A tryptophan on a short helix is the most distinctive residue of this site, offering a broad ring to pack against and an NH that can donate a hydrogen bond. The target is an iron-sulfur cluster biosynthesis family protein from Bacillaceae, and the binder is a nanobody. Every structure and outcome here reflects a computer model's view of the interface, with nothing measured in a lab.

Target: MNIYITESAETELLSRRPELTSNLLLIKFDIDGCGCVVSGVSKLIEVKEISEGEELLLCNSKCLKVAVQTQYKWAYDNTIIIEYSTTAKMFQLKSPNEMLNPRMMFVPLV

Starting nanobody: DVQLQASGGGSVQAGGSLRLSCVASQNLSDDYTMGWYRQVPGSQRERVALIRDEFLIIAGSVEGRFTISRDNAKNSIYLQMNNLKPEDSAVYYCRAGDDDDYWGQGTQVTVSS

Predicted structure:
Amino acid sequence: MNIYITESAETELLSRRPELTSNLLLIKFDIDGCGCVVSGVSKLIEVKEISEGEELLLCNSKCLKVAVQTQYKWAYDNTIIIEYSTTAKMFQLKSPNEMLNPRMMFVPLV
Amino acid sequence: DVQLQASGGGSVQAGGSLRLSCVASQNLSDDYTMGWYRQVPGSQRERVALIRDEFLIIAGSVEGRFTISRDNAKNSIYLQMNNLKPEDSAVYYCRAGDDDDYWGQGTQVTVSS
């Protein structure tokens, strides 16, 4: 499973958080309180390190590292794409053929 | 080969409800991920909902309005669409995928304001 980060997305992420050269990104689904339903609202979260149950993806970026939750890999295609839409001013999560989240929030470390 | 048949589309006024059905031609294992996607002409196909075993994924744009369910006895999944909005107008496709990737023909949903 691999991830492609577009030039516009990489530029926007590093502009907002230069610390991402030392930290990581985690694509995380919101889960309602019971863990049975996963919202399709994936978020792009800045983290210092990956945890158990999270794994790094093969990534095209030399500056950024991206991880996913292993238990939700079934929700993705083999290739996923992080885009930044300058028109919508939003990050987007895509596969080569489908839009997965047209409005993906970026959550920086505090 | 698995064949998928989607049905239940139609025209409805905003605020209305529709229920889409997708019937598989054969019994699919619980290991198959099934779901609903939608596409407006000129746009990329968008993921709406997935179901695998007992786990669900619902797109944020339809959360609280749409519900996906599965009936294993009928080899079917459903999409209950409530409080429909004009922006929900699209061709809705069902998908079954794991090792293989199967798509239904689609069913048109049109929501008038």
């Amino acid at each position: 499973m691999n991830i492609y980060i577009t030039e516009s997305a990489e530029t926007e992420l590093l502009s907002r958080r230069p610390e991402l050269t030392s930290n990581l990104l985690l694509i995380k689904f919101d889960i309602d309180g019971c863990g049975c339903v996963v919202s399709g609202v994936s978020k792009l979260i800045e983290v210092k390190e990956i945890s158990e149950g999270e794994e790094l993806l093969l990534c095209n970026s030399k500056c950024l590292k991206v991880a996913v939750q292993t238990q939700y890999k079934w929700a993705y295609d083999n290739t996923i794409i992080i885009e930044y839409s300058t028109t919508a001013k939003m990050f987007q999560l895509k596969s080569p053929n489908e839009m997965l989240n047209p409005r993906m929030m970026f959550v920086p470390l505090v | 080969d698995v064949q998928l048949q989607a049905s239940g589309g139609g025209s409805v006024q905003a605020g209305g409800s529709l229920r889409l059905s997708c019937v598989a031609s054969q019994n699919l294992s619980d290991d198959y991920t099934m779901g609903w996607y939608r596409q407006v002409p000129g746009s990329q196909r968008e993921r709406v909902a997935l179901i695998r075993d007992e786990f669900l994924i619902i797109a944020g744009s339809v959360e609280g309005r749409f519900t996906i369910s599965r009936d294993n006895a009928k080899n079917s999944i459903y999409l209950q669409m409530n409080n429909l909005k004009p922006e929900d107008s699209a061709v809705y496709y069902c998908r079954a995928g794991d090792d293989d990737d199967y798509w239904g023909q689609g069913t048109q949903v049109t929501v008038s304001s």

Numbering is sequential along each chain, not by an antibody scheme. The target's Trp74 meets nanobody Thr33 in CDR1 and Leu50, Arg52, Phe55 and Ile57 in CDR2. All mutations are in the nanobody, and each trial builds on the current lead, initially this starting design.

What happens on changing both leucine 56 and isoleucine 57 to phenylalanine?

Prediction: Binding is far worse, with no reliable pose. Leu56 lay against target Val37, while Ile57 fitted among target Phe29, Val38, Trp74 and Ala75. Two rigid rings may be too bulky here.

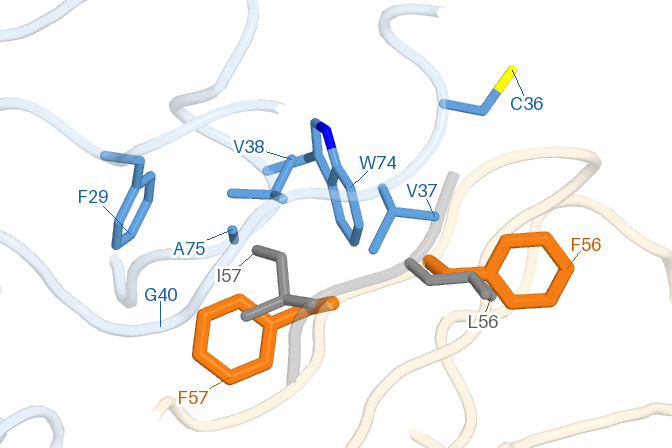
Phenylalanines 56 and 57 near target Phe29, Val37, Val38 and Trp74, with old side chains gray, new ones orange and target residues blue. These views use one predicted model apiece and draw its polar contacts as dashes; the text counts only contacts that most of the models share.

How does glutamate 54 to tryptophan fare alongside arginine 95 to asparagine?

Prediction: The pair is expected to reduce affinity sharply, and the model cannot settle on a complex. Glu54 only grazed target Cys36, but Arg95, in CDR3, formed a salt bridge with target Asp77 that neutral asparagine cannot reproduce.

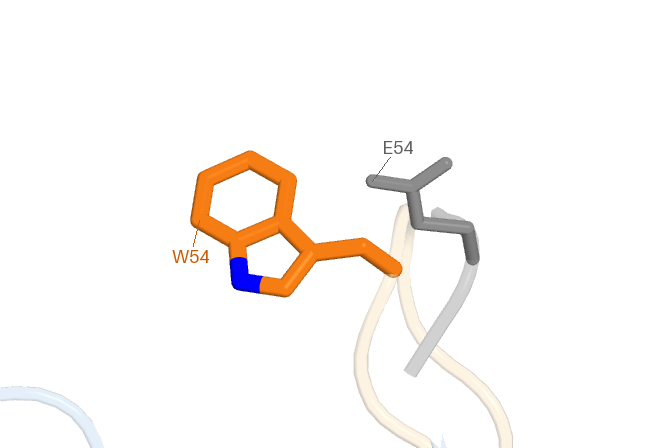
Glutamate 54 to tryptophan, overlaid on the earlier pose, with no target residue close enough to draw.

What follows from threonine 33 to glycine and phenylalanine 55 to tyrosine?

Prediction: This variant binds much worse. Both positions packed against target Trp74 and now merely brush it, while nanobody Ile57 loses target Ala75. Thinner packing around the tryptophan is a plausible cause.

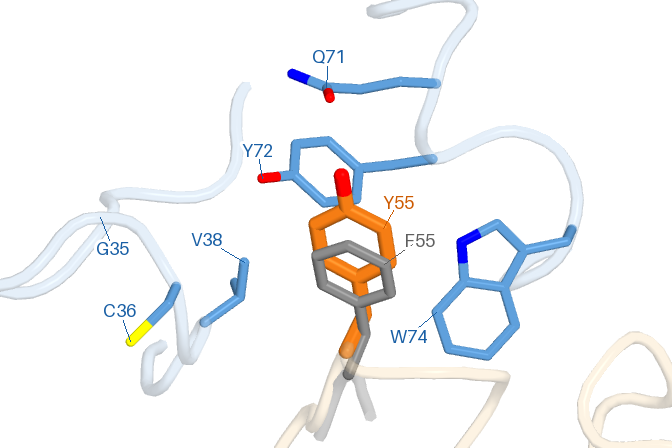
Phenylalanine 55 to tyrosine beside target Gln71, Tyr72 and Trp74.

Does it matter if leucine 50 goes to isoleucine and isoleucine 58 to leucine?

Prediction: Affinity is essentially unchanged, and the current lead stays. Ile50 covers target Trp74 and Ala75 as leucine did. Leu58 keeps the backbone hydrogen bond to target Gly40 but loses that to Val38, and nanobody Ile57 slips off Ala75. These swaps between isomers seem tolerable.

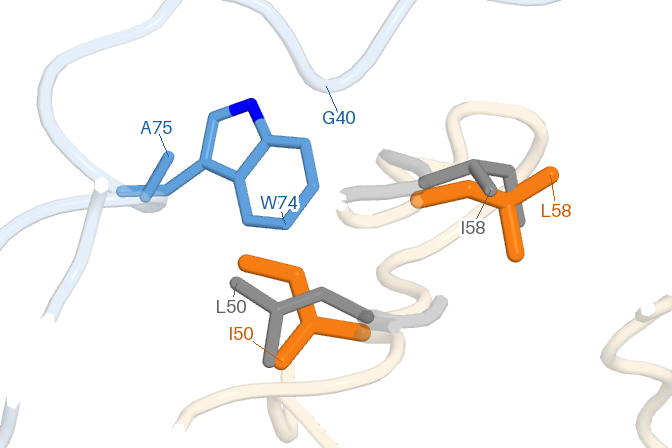
Isoleucine 50 and leucine 58 with target Gly40, Trp74 and Ala75.

What about leucine 50 to phenylalanine with isoleucine 57 to tyrosine?

Prediction: A large loss of affinity is expected, and no dependable pose emerges. Both original side chains rested on target Trp74 and Ala75, where aromatic replacements may crowd each other.

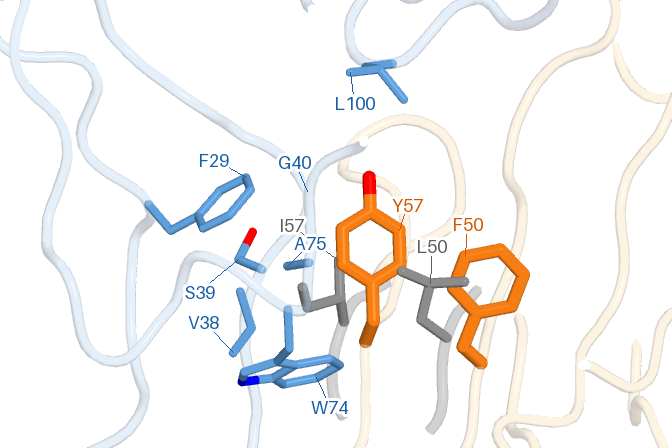
Phenylalanine 50 and tyrosine 57 near target Phe29, Val38, Trp74 and Ala75.

How does the design respond to phenylalanine 55 to glutamate and leucine 56 to isoleucine?

Prediction: The pair is expected to enhance affinity, and this design becomes the current lead. Glu55 still packs against target Trp74 and adds a hydrogen bond, presumably to the ring NH. Ile56 keeps the backbone bond to target Val38, though packing on Val37 drops out in this model. The new bond may explain the gain, but neither mutation is tested alone.

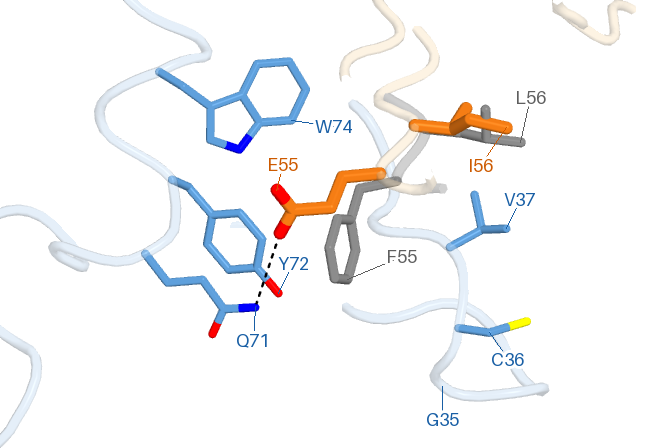
Glutamate 55 and isoleucine 56 near target Val37, Tyr72 and Trp74.

What is the effect of arginine 52 to leucine plus isoleucine 57 to threonine?

Prediction: Binding is much worse, and the placement becomes uncertain. Arg52 laid its long side chain against target Trp74, which leucine may not reach as well. Threonine also puts a hydroxyl into the nonpolar surroundings of Ile57.

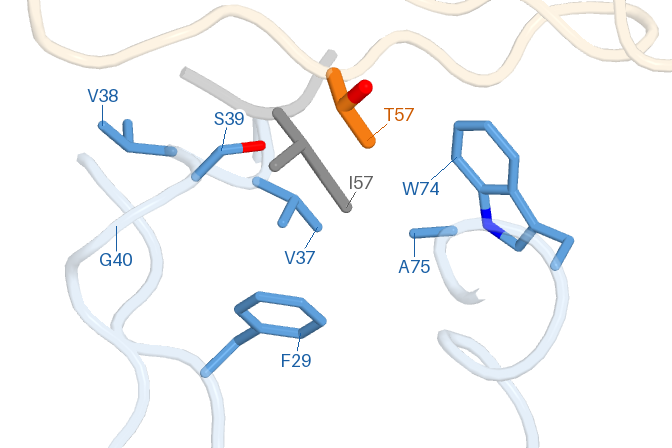
Isoleucine 57 to threonine among target Phe29, Val38, Trp74 and Ala75.

Suppose isoleucine 57 and arginine 95 both become proline?

Prediction: Affinity falls steeply, with no credible pose. The charge that paired with target Asp77 is gone. Proline 57 may also distort the backbone between nanobody residues 56 and 58, which hydrogen-bond to the target.

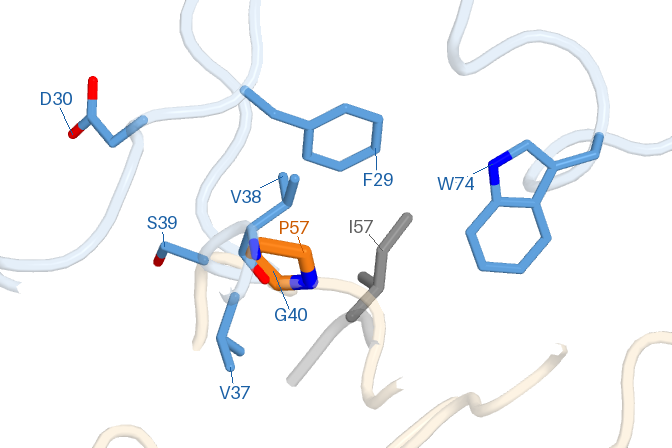
Isoleucine 57 to proline, overlaid on the earlier pose, near target Phe29, Val38 and Trp74.

What comes of threonine 33 to valine together with aspartate 53 to tyrosine?

Prediction: The design binds better and takes over as the current lead, keeping Glu55 and Ile56. Val33 packs against target Trp74 as threonine did, with a methyl replacing the hydroxyl, which may suit the ring. Position 53 has no lasting target contact before or after, so the contacts leave the source of the gain open.

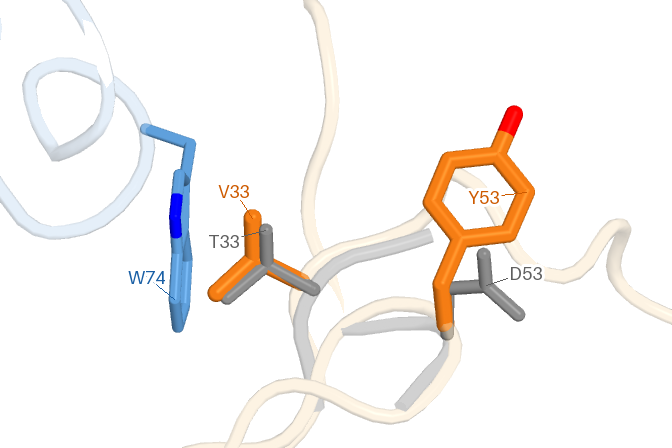
Valine 33 and tyrosine 53, shown with target Trp74.

How do arginine 52 to histidine and glycine 97 to arginine work out?

Prediction: Together they are expected to reduce affinity greatly. His52 still touches target Trp74. In CDR3, where glycine had no stable contact, Arg97 bonds to the backbone of target Trp74 and Tyr76 and pairs with Asp77. Nanobody Arg95 gains a salt bridge to target Glu98, while Arg45 stops packing there. Added contacts evidently do not guarantee a better interface.

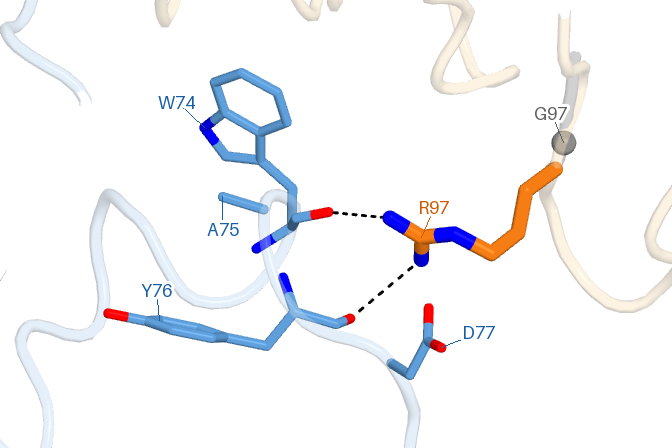
Glycine 97 to arginine beside target Trp74, Ala75, Tyr76 and Asp77.

And if glycine 97 to arginine comes with aspartate 31 to serine?

Prediction: Binding is far worse. Position 31, in CDR1, stays clear of the target. Arg97 reaches Asp77 and the target backbone from Trp74 to Tyr76, and Arg95 again pairs with target Glu98. However, framework Gln44 and Arg45 lose their packing on Glu98, and Arg47 loses its backbone bond to target Met99. That loosening may outweigh the gains.

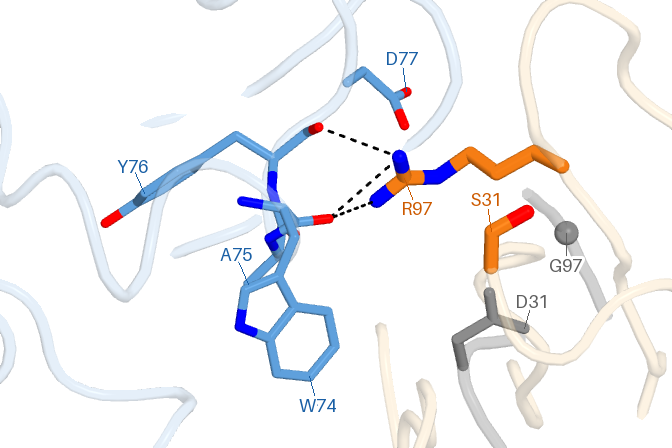
Arginine 97 and serine 31, shown with target Trp74, Tyr76 and Asp77.

What results from leucine 50 to tyrosine and isoleucine 57 to valine?

Prediction: The variant binds much worse and has no trustworthy pose. Tyrosine may overfill the space Leu50 occupied against target Trp74 and Ala75, while valine offers less surface than Ile57.

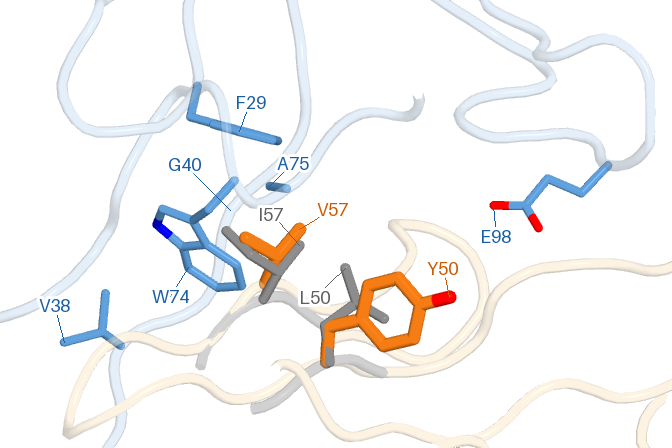
Tyrosine 50 and valine 57 near target Phe29, Val38, Trp74 and Ala75.

What does arginine 52 to methionine do alongside isoleucine 58 to proline?

Prediction: A steep drop in affinity is expected, with the complex left unresolved. Ile58 made backbone hydrogen bonds to target Val38 and Gly40, and proline has no NH to donate. Methionine also removes the flat, charged arginine tip near target Trp74.

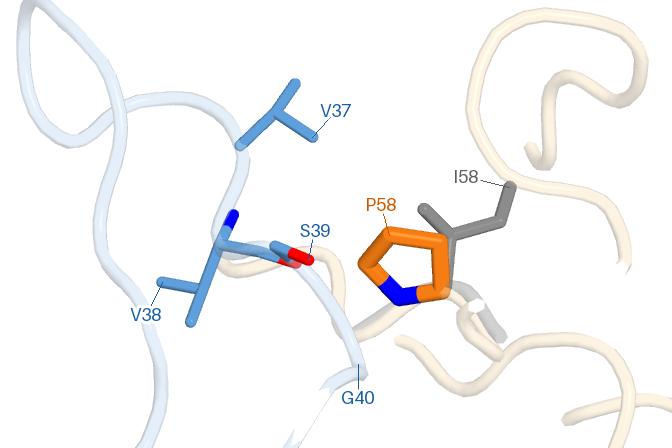
Isoleucine 58 to proline, overlaid on the earlier pose, beside target Val38, Ser39 and Gly40.

Where does tyrosine 32 to aspartate with glycine 97 to arginine leave the design?

Prediction: Affinity stays about level, so neither mutation is kept. Position 32 forms no persistent target contact. Arg97 again engages target Asp77 and the backbone of Trp74 and Tyr76, this time with no framework contacts lost. That fits the idea that those losses mattered earlier, though the contacts do not show why Asp32 would prevent them.

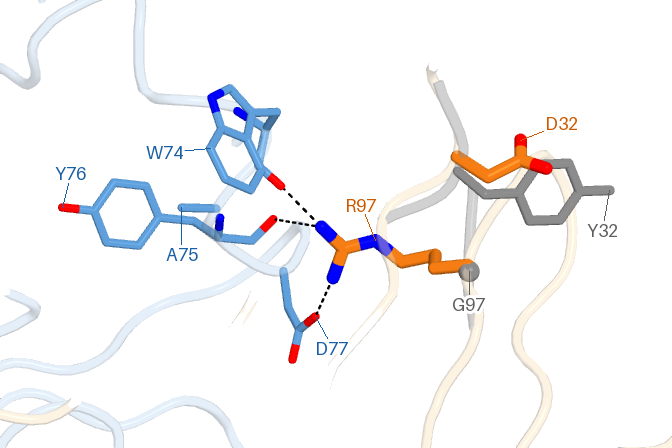
Arginine 97 and aspartate 32, shown with target Trp74, Tyr76 and Asp77.

What if valine 33 returns to threonine while arginine 52 goes to proline?

Prediction: Binding is far worse, and the model finds no firm placement. Both residues packed against target Trp74. Earlier leads accommodated Thr33, so suspicion falls on proline, which removes the long side chain and constrains CDR2.

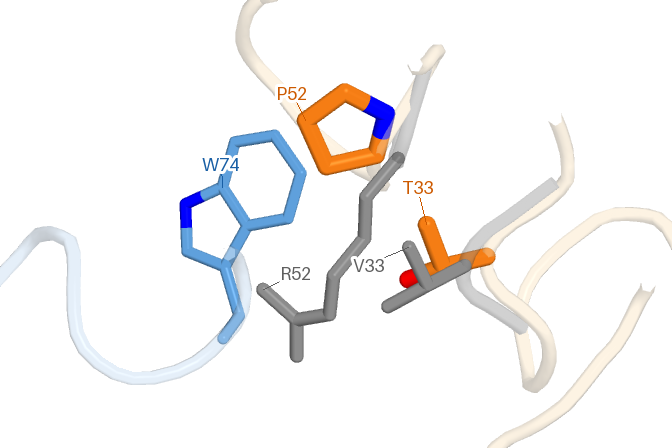
Threonine 33 and proline 52, overlaid on the earlier pose, with target Trp74.

How does valine 33 to aspartate combine with arginine 95 to leucine?

Prediction: The combination is expected to reduce affinity heavily and gives no convincing pose. Aspartate puts a charge where valine met target Trp74, and leucine cannot form the salt bridge to target Asp77. Either could be responsible.

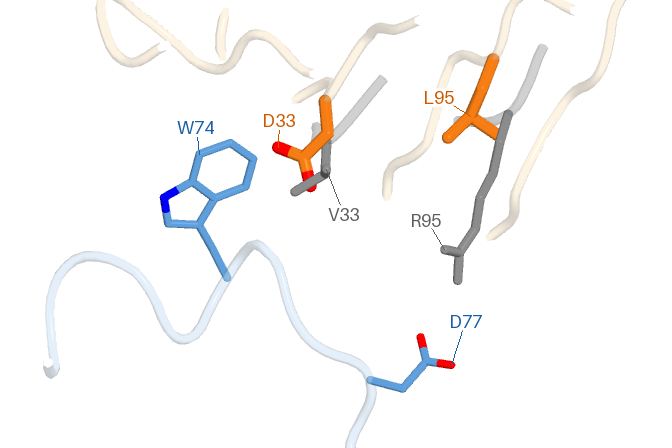
Aspartate 33 and leucine 95 with target Trp74 and Asp77.

What is the outcome of isoleucine 57 to valine and isoleucine 58 to phenylalanine?

Prediction: The design binds worse, though a pose survives. Val57 keeps target Phe29 and Trp74 but loses Val38 and Ala75. Phe58 loses both backbone bonds and only skims target Ser39 and Gly40. Since Val57 permits a pose here, Tyr50 probably contributed to the earlier collapse.

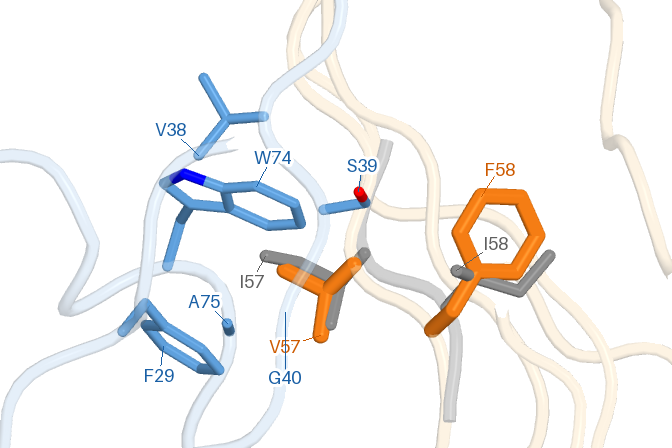
Valine 57 and phenylalanine 58 near target Phe29, Val38, Gly40 and Trp74.

What happens when arginine 52 and glutamate 55 each change to methionine?

Prediction: Much weaker binding is expected, with no well-defined complex. Both residues lay against target Trp74, and methionine is a poor substitute for the glutamate's hydrogen bond. Phe55 held a pose without that bond, so losing Arg52 may matter more.

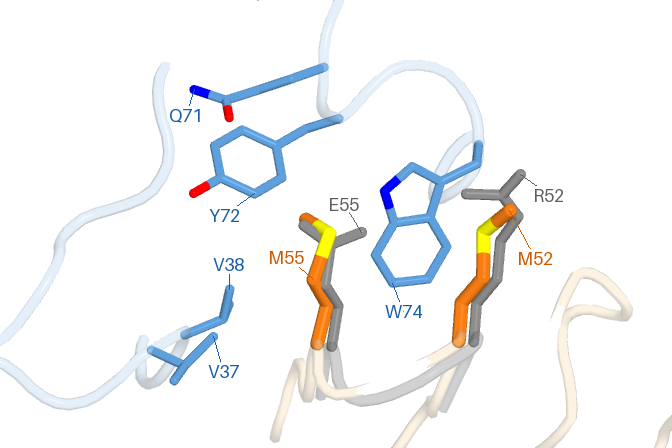
Methionines 52 and 55 near target Val38, Tyr72 and Trp74.

The best design overall carries threonine 33 to valine, aspartate 53 to tyrosine, phenylalanine 55 to glutamate and leucine 56 to isoleucine. It is predicted to bind better than the starting nanobody, with moderate confidence in its interface.

Final nanobody: DVQLQASGGGSVQAGGSLRLSCVASQNLSDDYVMGWYRQVPGSQRERVALIRYEEIIIAGSVEGRFTISRDNAKNSIYLQMNNLKPEDSAVYYCRAGDDDDYWGQGTQVTVSS

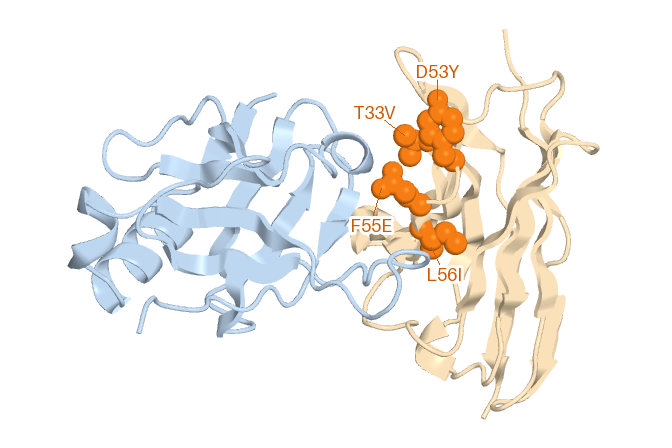
The whole final complex, with the target pale blue, the nanobody pale orange and the mutated side chains as orange spheres.

Because mutations came in pairs, preferences at single positions remain inferences. The predictions favor surrounding target Trp74 with nanobody Val33, leucine or isoleucine at 50, Arg52 and a hydrogen-bonding Glu55. They favor Ile57 in the nonpolar patch of target Phe29, Val38, Trp74 and Ala75, flanked by aliphatic residues at 56 and 58 whose backbones bond to target Val38 and Gly40. They also favor keeping nanobody Arg95 against target Asp77, and framework Gln44, Arg45 and Arg47 along the target stretch from Asn97 to Leu100.

They disfavor designs with aromatic rings at nanobody positions 50, 57 or 58, proline in CDR2, glycine or aspartate at 33, or replacements for Arg52, Ile57 or Arg95. Arginine at 97 adds contacts but brings no predicted gain in any pairing tried.